Mutating a minibinder against a DUF411 protein

A cysteine on a loop, just after an arginine and a serine, is the most distinctive residue of this site on the DUF411 domain-containing protein from Oceanobacter. The site also includes a closely spaced cysteine pair and a long loop rich in methionine, valine and proline. All structures and binding outcomes here are computed, and none comes from a laboratory measurement.

Target sequence: MIKRAAFLLIATLAGGQAALAQETLTQKTQAPNTQAQTQEQSDLVVYKDPNCGCCTDWVKHVEQSGLNLDVRMSANMGEVKQFYGISPQLRSCHTAVSAAGYVFEGHVPAKLVQQFLANPPAGGHGLTVPAMPVGSPGMEVGDKFMPYQVLQLNNDGSVEVYASIDKQADQY

Starting binder, 77 residues: NRMERKIDEKVEEEFSEFSEKQREKVREMLRELAKQGLTEEDLEKLVRKVRENIWRSDSALPVKDDDGTWTYIPWSQ

Each round mutates the best design so far and is judged against it. The first brings S59E to a binder loop, where Ser59 rests against target Ser92. Predicted binding is about the same, and the serine stays. The glutamate hydrogen-bonds to the backbone of target Cys93 while binder Ser57 loses its own bond there, so the gain may simply offset the loss.

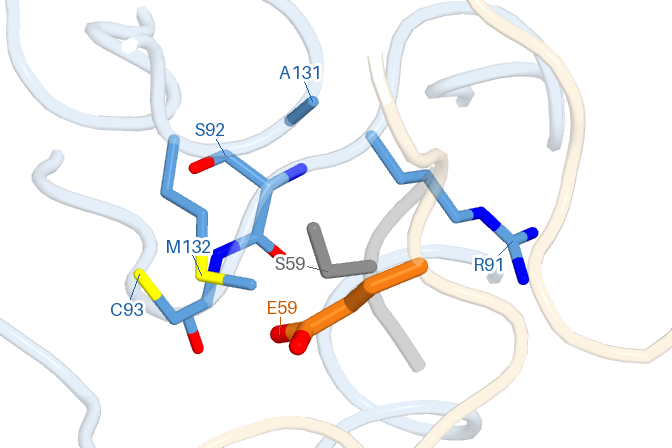
S59E, with the old side chain in gray, the new one in orange, and target residues including Ser92 and Cys93 in blue. Each close-up shows one of several predicted models, with close polar atoms joined by dashes; the discussion ignores those that don't recur across predictions.

D58Q alters binder Asp58, which touches target Gly78 and forms a salt bridge with target Arg91. The mutation is predicted to leave binding essentially unchanged and is not kept. Glutamine still meets Gly78 and hydrogen-bonds to Arg91, suggesting that a neutral polar partner can serve this arginine.

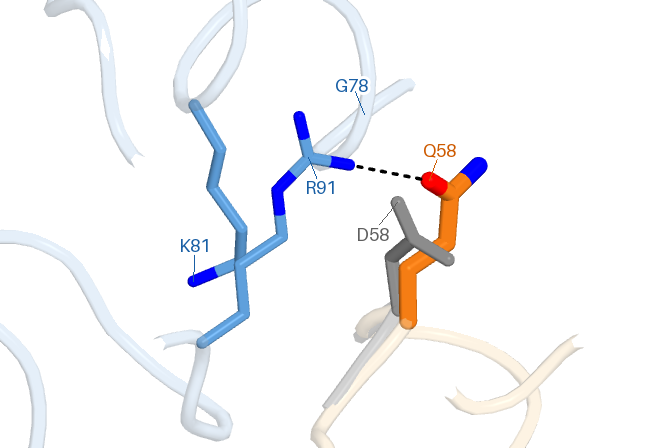
D58Q beside target Gly78, Lys81 and Arg91.

In the binder's third helix, D42E lengthens an aspartate that lies against target Val141 and pairs with target Lys144. This design is predicted to bind more tightly and is carried forward. Glutamate keeps both interactions, although it comes near the like charge of target Asp143. Its extra reach may allow a less strained salt bridge.

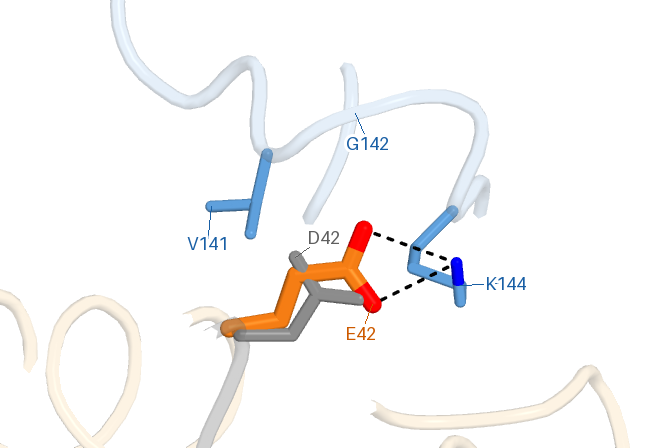
D42E with target Val141, Gly142 and Lys144.

L61I changes a leucine in the binder's first strand that only grazes target Ala131. It is predicted to strengthen binding and is retained. Isoleucine makes equally little contact, so the interface does not explain the gain, though β-branched side chains generally suit strands.

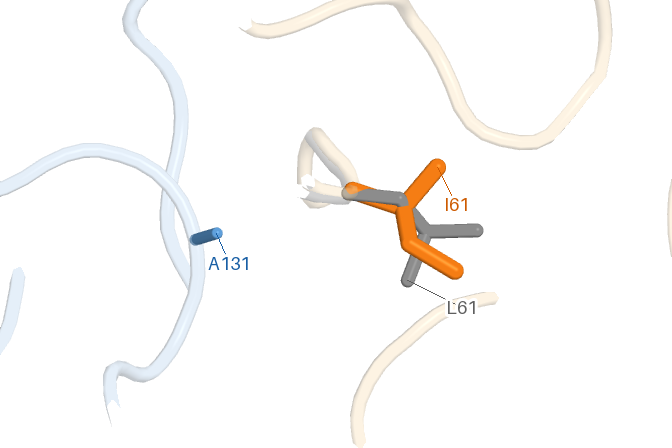
L61I near target Ala131.

Y72T replaces a tyrosine in the binder's second strand that leans on target Pro130 and Ala131. Modelled binding hardly moves, and Tyr72 remains. Threonine keeps Pro130, gives up Ala131 and hydrogen-bonds to the backbone of target Gln89, apparently an even trade.

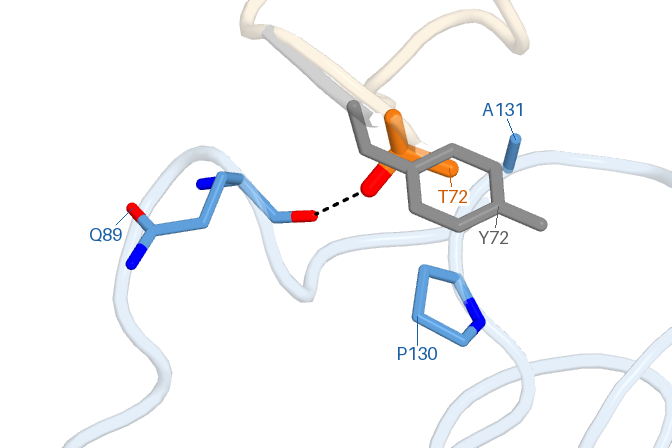
Y72T with target Gln89, Pro130 and Ala131.

I61V shortens the binder isoleucine that skims target Ala131. No clear change in binding is predicted, so Ile61 stays. Valine is just as peripheral and is also β-branched, which fits the idea that strand preference matters here.

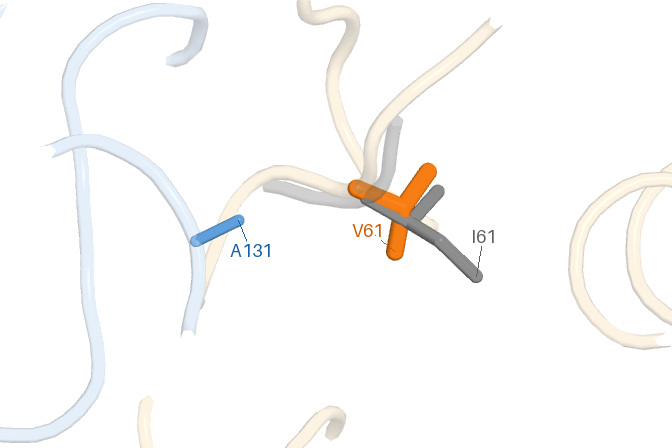
I61V near target Ala131.

S57L enlarges binder Ser57, a loop residue that sits against target Cys93 and hydrogen-bonds to its backbone. The variant is predicted to bind more weakly and is dropped. Leucine finds no lasting contact, while binder Asp58 leaves target Gly78 and binder Ala60 leaves target Gln89. The bulkier side chain probably unseats the loop.

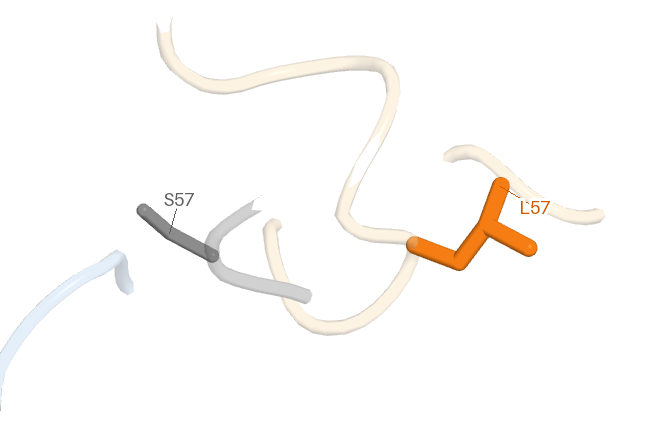
S57L, with the old binder overlaid on the new pose and no target residue near enough to draw.

N53A trims an asparagine in the binder's third helix that touches target Cys52, Cys54 and Met132. The mutation is predicted to strengthen binding greatly and joins the best design so far. Alanine nestles against target Cys93 and Met132, and binder Glu52 gains a hydrogen bond to the backbone of target Gly53, although binder Ser57 loses its bond to Cys93. A methyl group may suit these sulfur-containing side chains better than an amide, which is costly to remove from water.

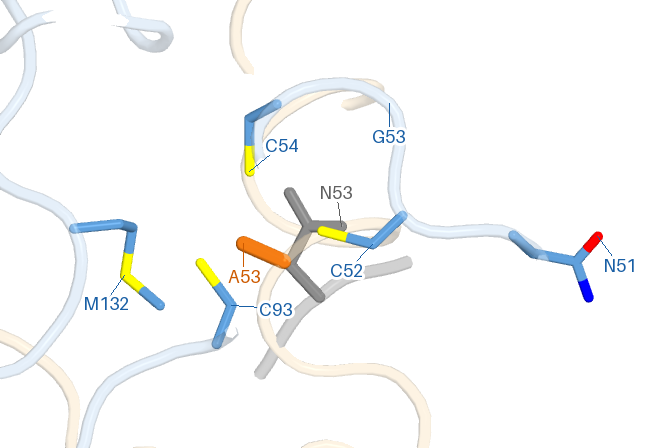
N53A among target Cys52, Cys54, Cys93 and Met132.

E52Y puts an aromatic ring in place of the binder glutamate now bonded to target Gly53. Predicted binding becomes much weaker, and Glu52 is kept. Tyrosine lies against target Asn51 without that bond. Binder Ser57 regains its bond to target Cys93, but binder Lys45 and Lys49 part from target Val141, suggesting that the ring shifts the helix.

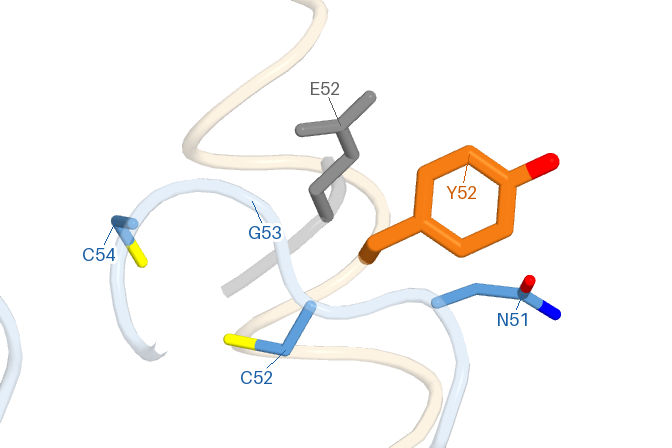
E52Y beside target Asn51, Cys52, Gly53 and Cys54.

A60N adds an amide in the binder's first strand, where Ala60 touches target Gln89 and bonds backbone to backbone with target Arg91. The resulting design is predicted to bind more tightly and becomes the best so far. Asparagine preserves these interactions, reaches target Ala131 and hydrogen-bonds to the backbone of target Pro88, Gln89 and Arg91. Satisfying this stretch of main chain probably outweighs the contacts lost elsewhere, such as binder Ile54 with target Met132.

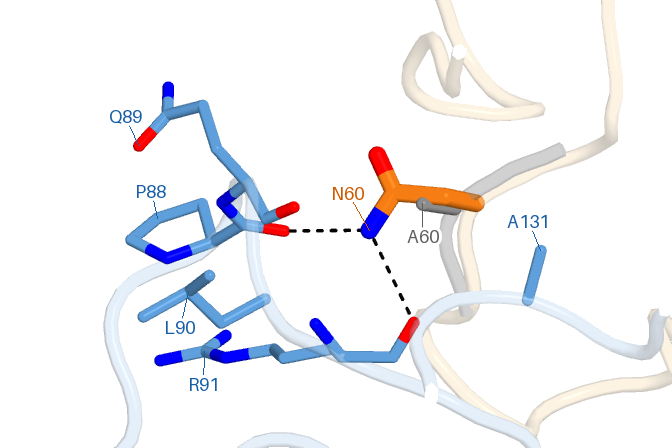
A60N with target Pro88, Gln89, Leu90, Arg91 and Ala131.

W55R exchanges a binder loop tryptophan that merely brushes target Asp49 and Asn51. It is predicted to weaken binding and is set aside. The new arginine scarcely reaches Asp49, and neighboring binder Arg56 loses both its salt bridge to that aspartate and its contact with target Ala75. Tryptophan may help shape the loop, or the adjacent positive charges may disturb it.

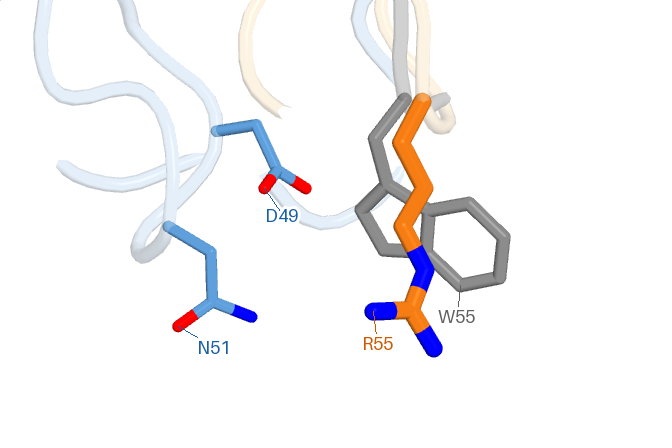
W55R near target Asp49 and Asn51.

S59E comes up again, with binder Ser59 still against target Ser92. This time the design is predicted to bind far more weakly, so the serine remains. Glutamate touches target Ser92 and Cys93 without its earlier hydrogen bond, and binder Ala53 and Ser57 both lose Cys93. It seems to displace the packing that came with N53A, an example of how a mutation's effect can depend on those before it.

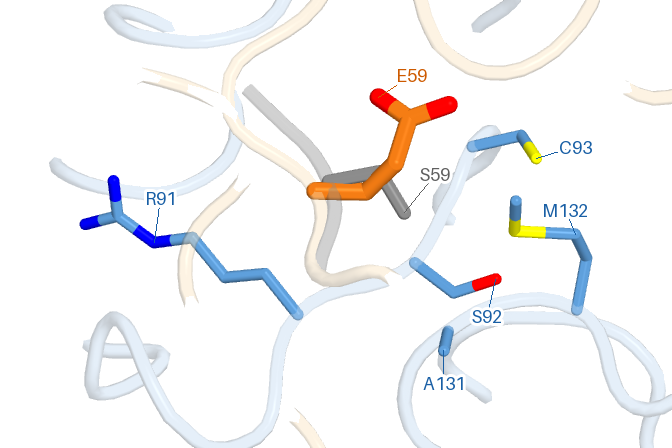
S59E with target Arg91, Ser92, Cys93, Ala131 and Met132.

In the binder's second helix, L33M replaces a leucine lying against target Val134 and Met146. Binding is predicted to stay level, and Leu33 is retained. Methionine keeps Val134 and trades Met146 for target Lys144 and Phe145, so this patch appears to accept either nonpolar shape.

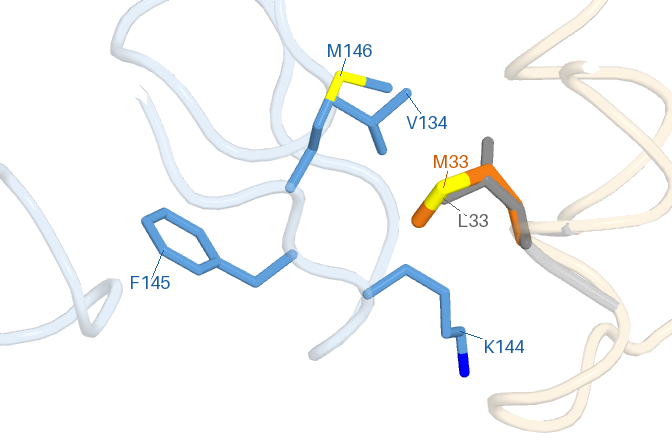
L33M with target Val134, Lys144, Phe145 and Met146.

D58M returns to the binder aspartate that meets target Gly78 and Arg91. The mutation is predicted to weaken binding sharply and is discarded. Methionine loses both partners and settles against target Lys81. Since glutamine was tolerated in an earlier design, the likely need is a polar partner for Arg91, charged or not.

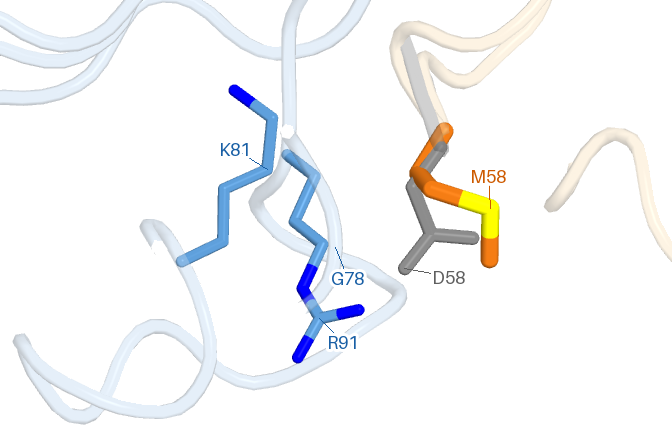
D58M beside target Gly78, Lys81 and Arg91.

W70I removes the indole that the binder's second strand lays against target Met146. Much weaker binding is predicted, and Trp70 stays. Isoleucine loses Met146 and only skims target Pro147, probably because it lacks the reach and broad face with which a ring covers a methionine.

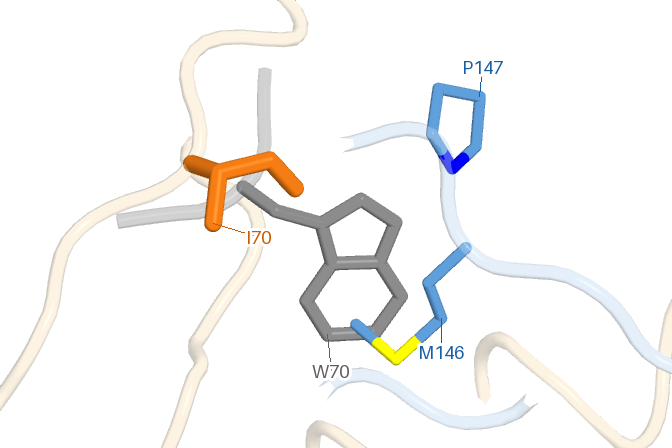
W70I near target Met146 and Pro147.

The best design overall carries D42E/N53A/A60N/L61I. It is predicted to bind far more tightly than the starting binder, and its interface is modelled with confidence.

Final binder: NRMERKIDEKVEEEFSEFSEKQREKVREMLRELAKQGLTEEELEKLVRKVREAIWRSDSNIPVKDDDGTWTYIPWSQ

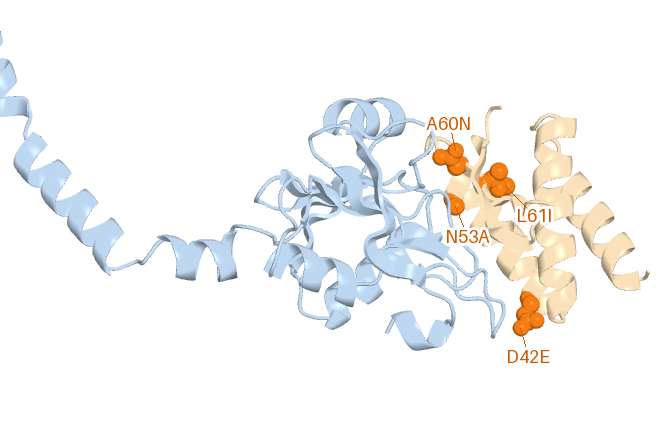
The final complex, with the target in pale blue, the binder in pale orange and the side chains that differ from the start as orange spheres.

Around target Cys93 and Met132, the predictions favor small binder side chains: alanine at 53 and serines at 57 and 59. Nearby they favor polar partners, with binder Asn60 bonding to the target backbone at Pro88, Gln89 and Arg91, binder Glu52 to the backbone of target Gly53, and aspartate or glutamine at binder position 58 to target Arg91. Along the target's long loop, they favor a broad aromatic at binder position 70 against Met146, leucine or methionine at 33 against Val134, and glutamate at 42 paired with Lys144. Binder position 61 seems to prefer a β-branched residue, while 72 accepts tyrosine or threonine. The binder changes that the predictions argue against are leucine at 57, glutamate at 59 once the neighboring mutations are in place, tyrosine at 52, a nonpolar residue at 58, and replacing the tryptophans with arginine at 55 or isoleucine at 70.